The target is an EthD domain-containing protein.

Target sequence: MAITSTILYPNTPGKKFDLEYYLNTHMSLTEKVWGPLGLTSWRVVEFKAGADGGPPPYRLKTETVWESREKLDAAVANEQTSTIFGDVANFTDEAWIGMLGEEVGRSQKS

Starting antibody Fv, with VH and VL each numbered sequentially: VH: EVQLVQSGAEVKKPGSSVKVSCKASGGNFKAAFISWVRQAPGQGLEWMGAILSFVNSVNYAQKFQGRVTITADESTSTAYMELSSLRSEDTAVYYCARAYGLSAPKDYWGQGTLVTVSS VL: NFMLTQPHSVSESPGKTVTISCTRSSGSIGSHHVQWYQQRPGSAPTTVIYENDKRPSGVPDRFSGSIDSSSNSASLTISGLKTEDEADYYCQSGDDEERVVIFGGGTKLTVL

Modelled complex:
């Protein structure tokens, strides 16, 4: 069963997030380490506005999709994963929110 | 600065359970493994298991499988280790330790919690 | 799972060099990183070597680590021994596929 992980990064006024580093360095590192270990896809969405037209409460989400729960567990235990988790301080000093889930529906193209 | 602060010493009867807490401050609690390592008097370090709370990945040493339960509460940045069916040989100092990776270097350790199991 | 075997005790005089071995029972010592911890009486362990041969900030350069594939072992070497080096020393490795963490049995270093 494929597993989806979602990370939300907060949009706290005055706090920094280095988006260029995140996309060009952190996600490249993530693909290099986790790609061979069962990470099948990822995407990053930058939020531009809240539904009310004001600042969004979160600045960014990253979704990762994994072949299985077992592959995810093995990947996070892998020695090279320390380079991913240790890299977080290079783009944010804020706590983020993580969630695991399974896809339960999507639209079909006709 | 990362700090790990553990709950206080406990005296327990054989057959009971103990639950030790480990509160982390500083660092990214979700992205680090918290390991539990015990040390009986005059003995070496013995790994019991670890949790990565971000994905709820829990790993137990085979010796403790079925007797140990490791959990975490992200809202309080606190990990817990519960050991059941206590015996006198479970008398030990119980440490929590943090690492970025399951077998990675344990870069921060709690102060230790003495659990004494006596009849 | 595998075991890491250390000598029970070693002793040496101040100013001399000591080497503490850590032998892996099955699988290759080089397949996963080896860490070394120092533990003084009444204290939690602290890292003195990580990733086989690297020193954390604040650890003197007289502490060094190595691995040897032919003997399937890791070594912690302490040169210029000081009385403050008297402690218990543990090696640690693991296995990512088995998802285990393994400590060596520990070595008591006495500086006489």
């Amino acid at each position: 069963m494929a597993i989806t992980s979602t990370i939300l990064y907060p949009n706290t006024p005055g706090k920094k997030f280095d988006l260029e580093y995140y996309l060009n360095t952190h996600m490249s590192l993530t693909e290099k380490v986790w790609g061979p270990l069962g990470l099948t896809s990822w995407r990053v969405v930058e939020f531009k506005a809240g539904a009310d037209g004001g600042p969004p409460p979160y600045r960014l989400k990253t979704e990762t999709v994994w072949e299985s729960r077992e592959k995810l567990d093995a990947a996070v235990a892998n020695e090279q994963t320390s380079t991913i988790f240790g890299d977080v301080a290079n783009f944010t000093d804020e706590a983020w929110i993580g969630m695991l889930g399974e896809e339960v529906g999507r639209s079909q193209k006709s | 600065e990362v700090q790990l602060v553990q709950s206080g010493a406990e005296v327990k009867k054989p057959g009971s359970s103990v639950k030790v807490s480990c509160k982390a401050s500083g660092g990214n609690f979700k992205a680090a493994f918290i390991s539990w390592v015990r040390q009986a008097p005059g003995q070496g370090l013995e790994w019991m298991g670890a949790i990565l709370s971000f994905v709820n990945s829990v790993n137990y040493a085979q010796k403790f499988q079925g007797r140990v339960t490791i959990t975490a509460d992200e809202s309080t940045s606190t990990a817990y280790m519960e050991l059941s069916s206590l015996r006198s040989e479970d008398t030990a100092v119980y440490y929590c330790a943090r690492a970025y990776g399951l077998s990675a270097p344990k870069d921060y350790w709690g102060q230790g919690t003495l659990v004494t199991v006596s009849s | 799972n595998f075991m890491l075997t250390q000598p029970h005790s070693v002793s040496e005089s101040p100013g001399k060099t000591v080497t503490i071995s850590c032998t892996r029972s099955s699988g290759s010592i080089g397949s996963h990183h080896v860490q070394w911890y120092q533990q003084r009486p009444g204290s939690a362990p602290t890292t003195v070597i990580y990733e086989n041969d690297k020193r954390p900030s604040g650890v003197p350069d007289r502490f060094s680590g190595s691995i040897d594939s032919s003997s399937n072992s890791a070594s912690l070497t302490i040169s210029g021994l000081k009385t403050e080096d008297e402690a218990d020393y543990y090696c640690q490795s693991g296995d990512d596929e088995e998802r285990v963490v393994i400590f060596g049995g520990g070595t008591k270093l006495t500086v006489l």

Every structure and outcome here is a computed prediction, and none comes from measurement.

Q: VL His32, in CDR-L1, rests against target Glu79. True or false: H32N would cost the binder some of its binding.

A: False; it is predicted to gain binding, and this candidate becomes the parent for the next swap. VL Asn32 still lies against target Glu79, while VH Phe33 loses its contact with target Ala77. These contacts do not explain the gain.

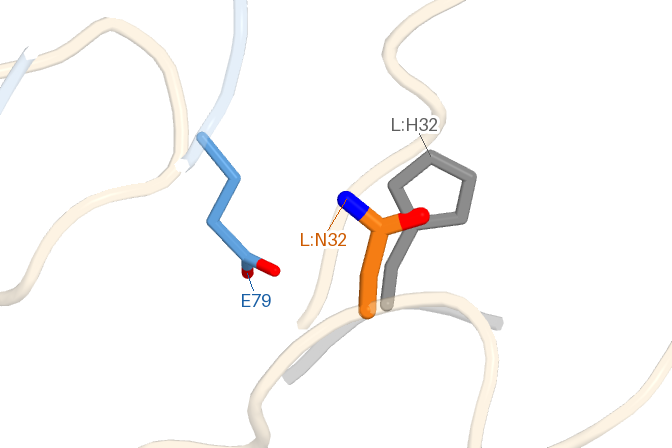
VL H32N beside target Glu79, with the old side chain gray, the new one orange and the target blue. Each close-up shows one of several predicted models, with close polar atoms joined by dashes; a bond that most other predictions lack is treated as absent in the text.

Q: VH Tyr100, in CDR-H3, covers Ser82, Phe85 and Gly86 on a target helix. Say we engineer in Y100L: gain, loss, or no real change?

A: A predicted gain, and the swap is carried forward. Leucine only grazes those residues and target Thr81, while VL Arg99 picks up target Ala74. A smaller hydrophobic side chain may fit against this helix more easily than the aromatic ring.

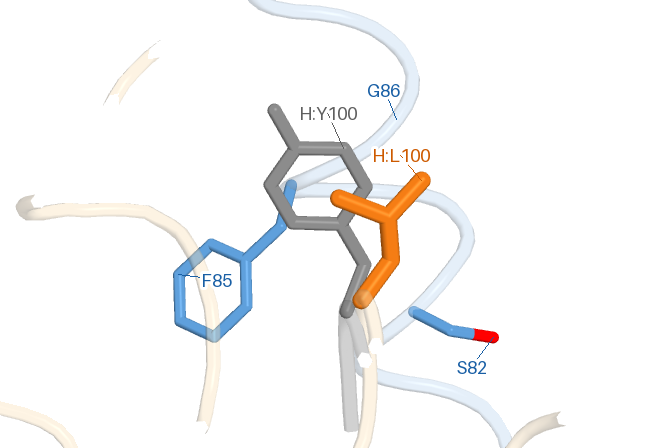
VH Y100L with target Ser82, Phe85 and Gly86.

Q: VH Gly101, in CDR-H3, just brushes target Ser82. Could G101K weaken the interaction?

A: Yes, the predicted loss is large, and the parent stands. The lysine cannot be placed with confidence, so its contacts are unknown. The loop may lack room for a long side chain, or may need a backbone shape that glycine adopts easily.

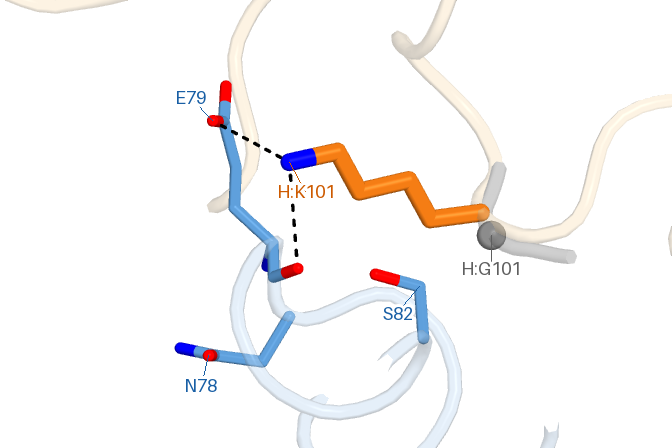
VH G101K with target Asn78, Glu79 and Ser82.

Q: VH Ala31, in CDR-H1, sits against target Phe85 and Trp96. Would you judge that A31G makes a better or a worse binder?

A: Neither; predicted binding stays comparable, and the parent keeps alanine. Glycine hardly reaches the two rings, and VH Val55 loses contact with target Val76. The alanine methyl group seems to contribute little.

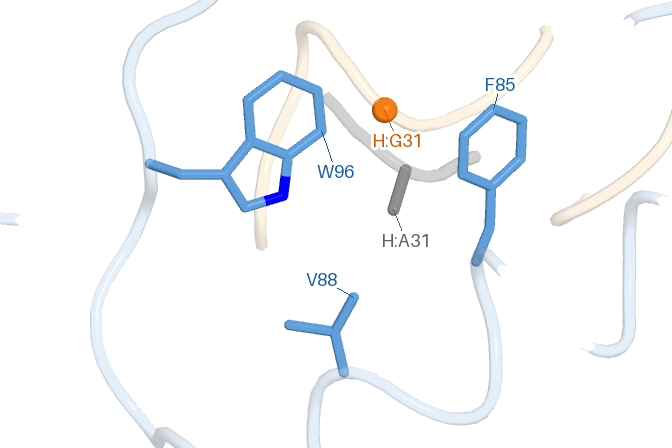
VH A31G with target Phe85, Val88 and Trp96.

Q: VH Leu100 lightly touches target Thr81, Ser82, Phe85 and Gly86. True or false: L100I would give up some binding.

A: False; binding is predicted to hold, though the swap is not adopted. Isoleucine settles against target Ser82, while VH Asn28 comes away from target Trp96. The two isomers are similar in size and hydrophobicity, which probably matters more here than where they branch.

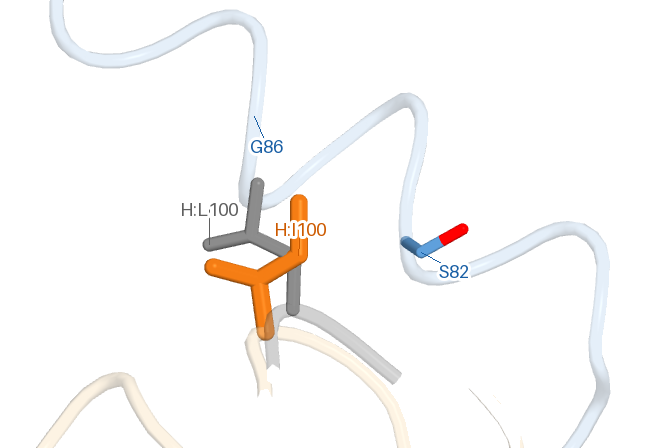
VH L100I with target Ser82 and Gly86.

Q: VL Asp96, in CDR-L3, contacts target Asn78 and Glu79 and hydrogen-bonds to the latter's backbone. Suppose we reverse its charge with D96R: gain, loss, or no real change?

A: No real change is predicted, and aspartate stays. Arginine only skims target Asn78, and the hydrogen bond is gone. Either that bond is worth little, or removing a negative charge near target Glu79 offsets its loss.

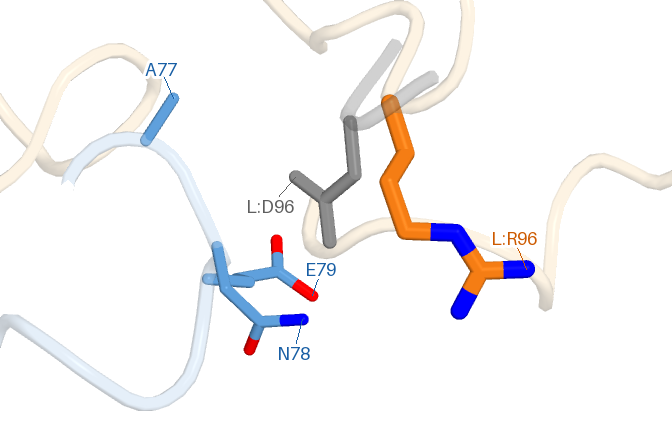
VL D96R with target Ala77, Asn78 and Glu79.

Q: VH Phe54, in CDR-H2, touches Ile7 on a target strand and Phe85 on a target helix. Could F54I weaken the interaction?

A: Yes, it is predicted to, and the parent is retained. Isoleucine touches target Ile7 and Trp96 but not Phe85. Elsewhere, VL Asp96 gains a hydrogen bond to target Asn78, and VL Asn32 loses one to target Glu79. The broad aromatic ring probably spans the space between strand and helix better than a shorter, branched side chain.

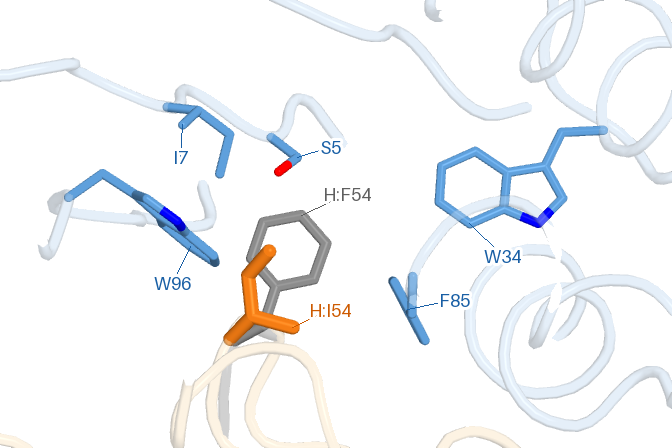
VH F54I with target Ser5, Ile7, Trp34, Phe85 and Trp96.

Q: VL Glu98, in CDR-L3, makes no lasting contact with the target. Can you assess whether E98L yields a better or a worse binder?

A: Neither; the candidate is predicted to be comparable and is set aside. Leucine finds no stable partner on the target either, which probably explains why trading a charge for a hydrophobic group matters so little.

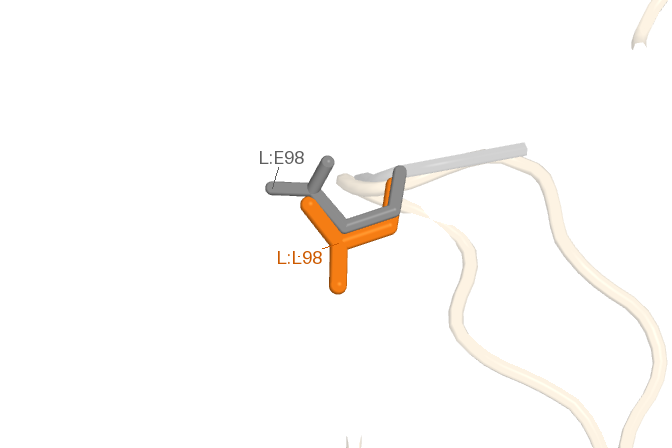
VL E98L, with no target residue near enough to be drawn.

Q: VL His33, in CDR-L1, leans on target Glu79 and hydrogen-bonds to it through its own backbone. True or false: H33P would cost some binding.

A: True; predicted binding falls, so histidine stays. Proline still touches target Glu79, but the backbone bond disappears, and VL Asn32 loses both its packing and its hydrogen bond with that glutamate. A likely cause is that proline has no backbone NH to donate, and its ring may also reshape the loop.

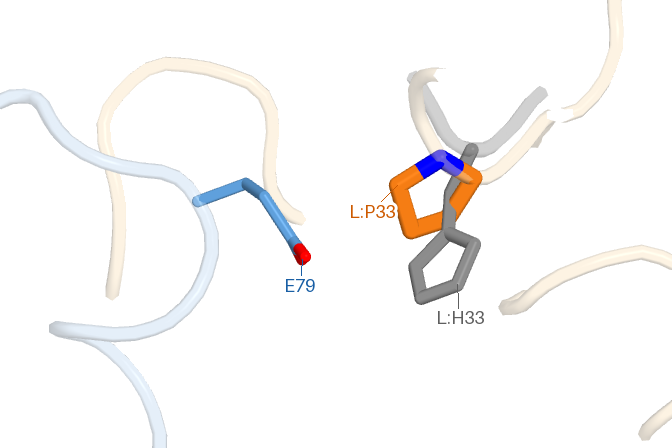
VL H33P with target Glu79.

Q: VH Lys30, in CDR-H1, lies against target Trp96 and hydrogen-bonds to its backbone, while VL Asn32 touches and hydrogen-bonds to target Glu79. Say we introduce VH K30N + VL N32K: gain, loss, or no real change?

A: A predicted gain, and this candidate becomes the parent. VH Asn30 preserves both interactions with target Trp96, and VL Lys32 touches target Glu79 without the hydrogen bond. VH Asn28 and the framework residue VH Glu74 gain hydrogen bonds to the target backbone at Glu94 and Gly98, respectively, and VH Leu100 closes on target Phe85. Contacts lapse between VH Val55 and target Val76, VL Asp96 and target Glu79, and VL Arg99 and target Ala74.

The shorter asparagine may let VH approach the target backbone, and lysine may complement the glutamate's charge. Neither swap is tried alone, so neither can take the credit.

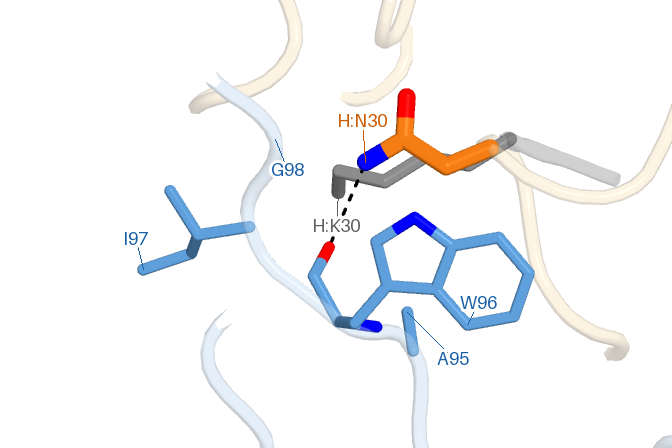
VH K30N with target Ala95, Trp96, Ile97 and Gly98.

Q: VH Phe33, in CDR-H1, rests on target Val76. Might F33Y weaken the interaction?

A: Unlikely; predicted binding stays similar, and the parent is unchanged. Tyrosine keeps the contact and adds hydrogen bonds to the backbone of target Val76 and Ala77. VH Val55 regains target Val76, but target Gly98 loses its contact with VH Phe54 and its bond to VH Glu74. The gains and losses may cancel.

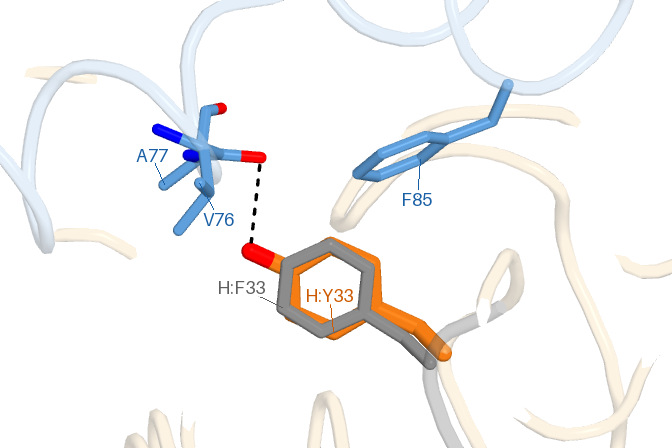
VH F33Y with target Val76, Ala77 and Phe85.

Q: VL His33 still holds target Glu79 through packing and a backbone hydrogen bond. Would you expect H33G to make a better or a worse binder?

A: A worse binder, by prediction, and the swap is dropped. Glycine keeps the backbone bond but loses the packing. That bond alone therefore seems insufficient: the histidine side chain probably helps by touching the glutamate or by steadying the loop.

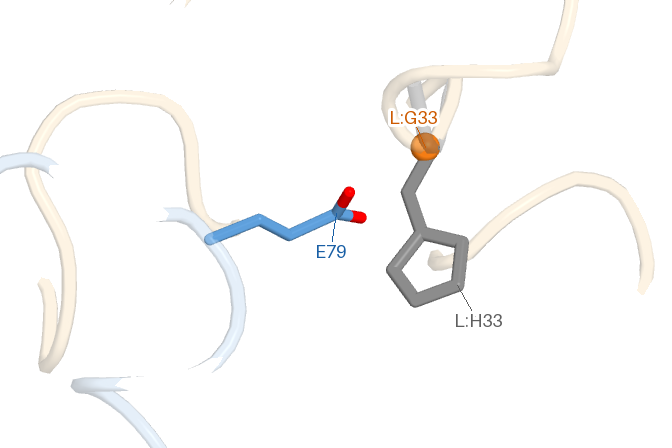
VL H33G with target Glu79.

Q: VH Ser57, in CDR-H2, hydrogen-bonds to Asp73 on a target helix. True or false: S57G would sacrifice some binding.

A: True, and the predicted loss is large, so serine remains. Glycine makes only glancing contact with target Arg69 and Asp73. Removing the hydroxyl probably deprives the carboxylate of a well-placed partner, and added loop flexibility may compound the cost.

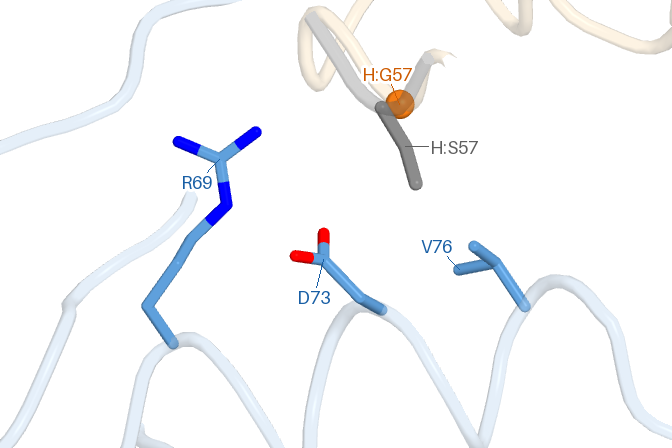
VH S57G with target Arg69, Asp73 and Val76.

Q: VH Asn30 touches target Trp96 and bonds to its backbone. VL Arg99, in CDR-L3, forms a salt bridge with target Glu70 and lies along target Asp73 and Ala77. Say we make VH N30D + VL R99K: gain, loss, or no real change?

A: A large predicted loss, and neither swap is kept. VH Asp30 leaves target Trp96 and bonds to the backbone of target Gly98, while VL Lys99 retains only target Ala77. VH Asn28 and VH Glu74 lose their bonds to the target backbone, and VH Ala31 parts from target Phe85.

Aspartate lacks asparagine's side-chain hydrogen-bond donor, and lysine lacks arginine's reach and broad charged group. Either difference, or both, could be responsible.

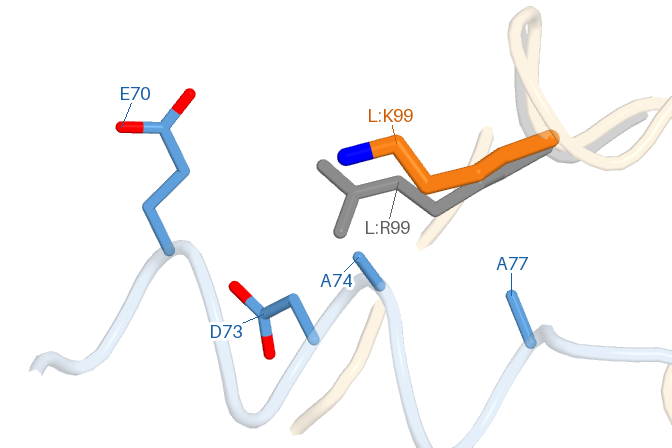
VL R99K with target Glu70, Asp73, Ala74 and Ala77.

Q: In this parent, VL Asp96 only brushes target Ala77, Asn78 and Glu79. Could D96E weaken the interaction?

A: Unlikely; it is predicted to stay similar, and aspartate is retained. The longer glutamate reaches target Asn78 and hydrogen-bonds to it. Since arginine is also tolerated here, polar contacts at this position may offer little beyond what water provides.

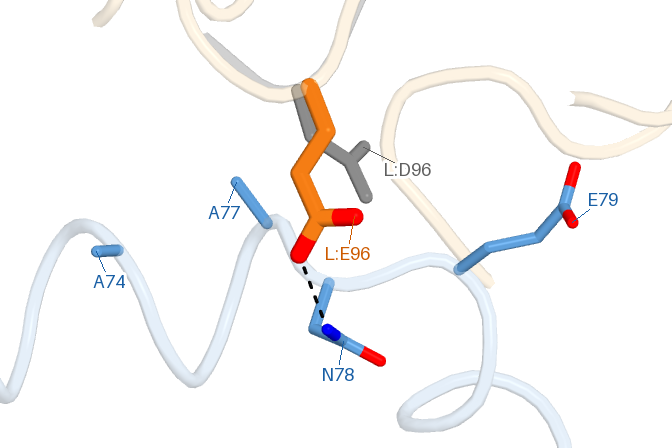
VL D96E with target Ala74, Ala77, Asn78 and Glu79.

Q: VH Leu52, in CDR-H2, nestles against target Val76 and Phe85. Could you assess whether L52W gives a better or a worse binder?

A: A far worse binder is predicted, and the parent stands. Tryptophan keeps both contacts and adds target Thr81. However, VH Phe54 trades target Phe85 for target Met99, and VH Glu74 loses its bond to target Gly98. The bulky indole probably crowds the site and displaces its neighbors.

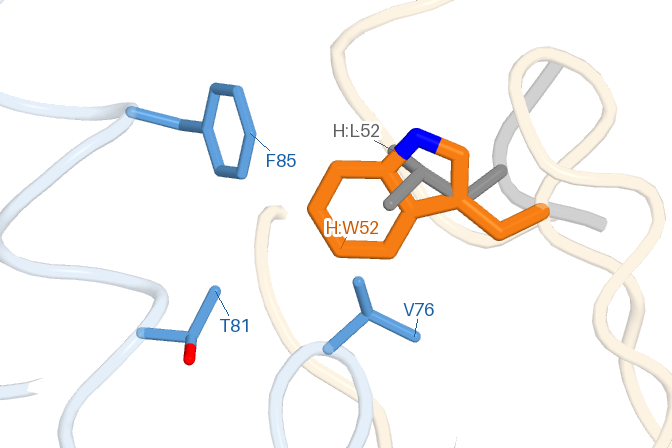
VH L52W with target Val76, Thr81 and Phe85.

Q: VH Phe54 now touches target Ile7, Phe85, Trp96 and Gly98, and VH Leu100 touches target Ser82 and Phe85. True or false: VH F54V + VH L100D would cost some binding.

A: True; predicted binding drops sharply, and the candidate is discarded. Valine keeps only target Trp96, and aspartate only target Ser82. Also lost are VH Asn28's contact with target Ala95, VH Glu74's bond to target Gly98 and VL Arg99's salt bridge with target Glu70. Stripping hydrophobic cover from target Phe85 while placing a charge nearby is a plausible cause, though the two swaps' effects cannot be separated.

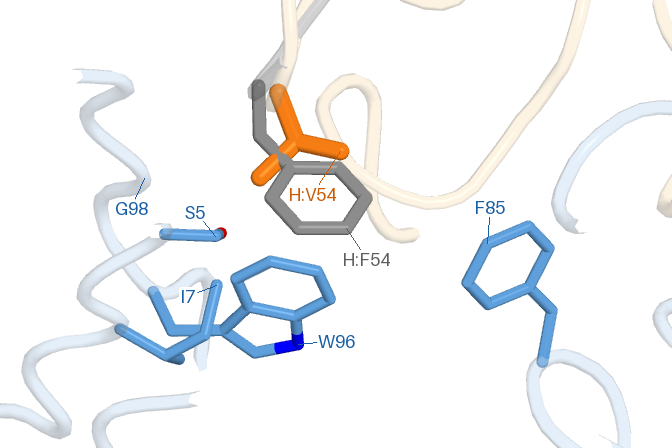
VH F54V with target Ser5, Ile7, Phe85, Trp96 and Gly98.

The best design overall carries VH K30N + VH Y100L + VL H32K, the last reached by way of asparagine. It is predicted to bind far better than the starting antibody, and its interface is modelled with confidence.

Final sequence: VH: EVQLVQSGAEVKKPGSSVKVSCKASGGNFNAAFISWVRQAPGQGLEWMGAILSFVNSVNYAQKFQGRVTITADESTSTAYMELSSLRSEDTAVYYCARALGLSAPKDYWGQGTLVTVSS VL: NFMLTQPHSVSESPGKTVTISCTRSSGSIGSKHVQWYQQRPGSAPTTVIYENDKRPSGVPDRFSGSIDSSSNSASLTISGLKTEDEADYYCQSGDDEERVVIFGGGTKLTVL

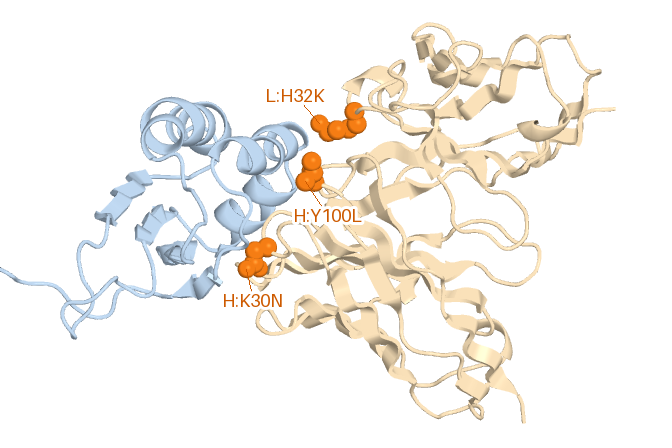
The whole final complex, with the target pale blue, the binder pale orange and the side chains that differ from the start as orange spheres.

Against this target, the predictions favor a closely fitted hydrophobic center over target Ile7, Val76, Phe85 and Trp96. That means an aromatic ring at VH 54, a leucine-sized side chain at VH 52, and leucine or isoleucine at VH 100. VH 33 accepts phenylalanine or tyrosine, and VH 31 alanine or glycine.

Around that center, they favor VH Ser57 bonding to target Asp73, VL His33 meeting target Glu79, and glycine at VH 101. VH Asn30 at the target Trp96 backbone, VL Lys32 beside target Glu79 and VL Arg99 reaching target Glu70 are also favored, though only on the evidence of paired swaps. VL 96 and VL 98 appear tolerant.

The predictions argue against tryptophan at VH 52, lysine at VH 101, smaller aliphatic residues at VH 54, glycine at VH 57, and proline or glycine at VL 33. Aspartate at VH 30 or VH 100 and lysine at VL 99 are suspect, each having appeared only in a pair predicted to bind far worse.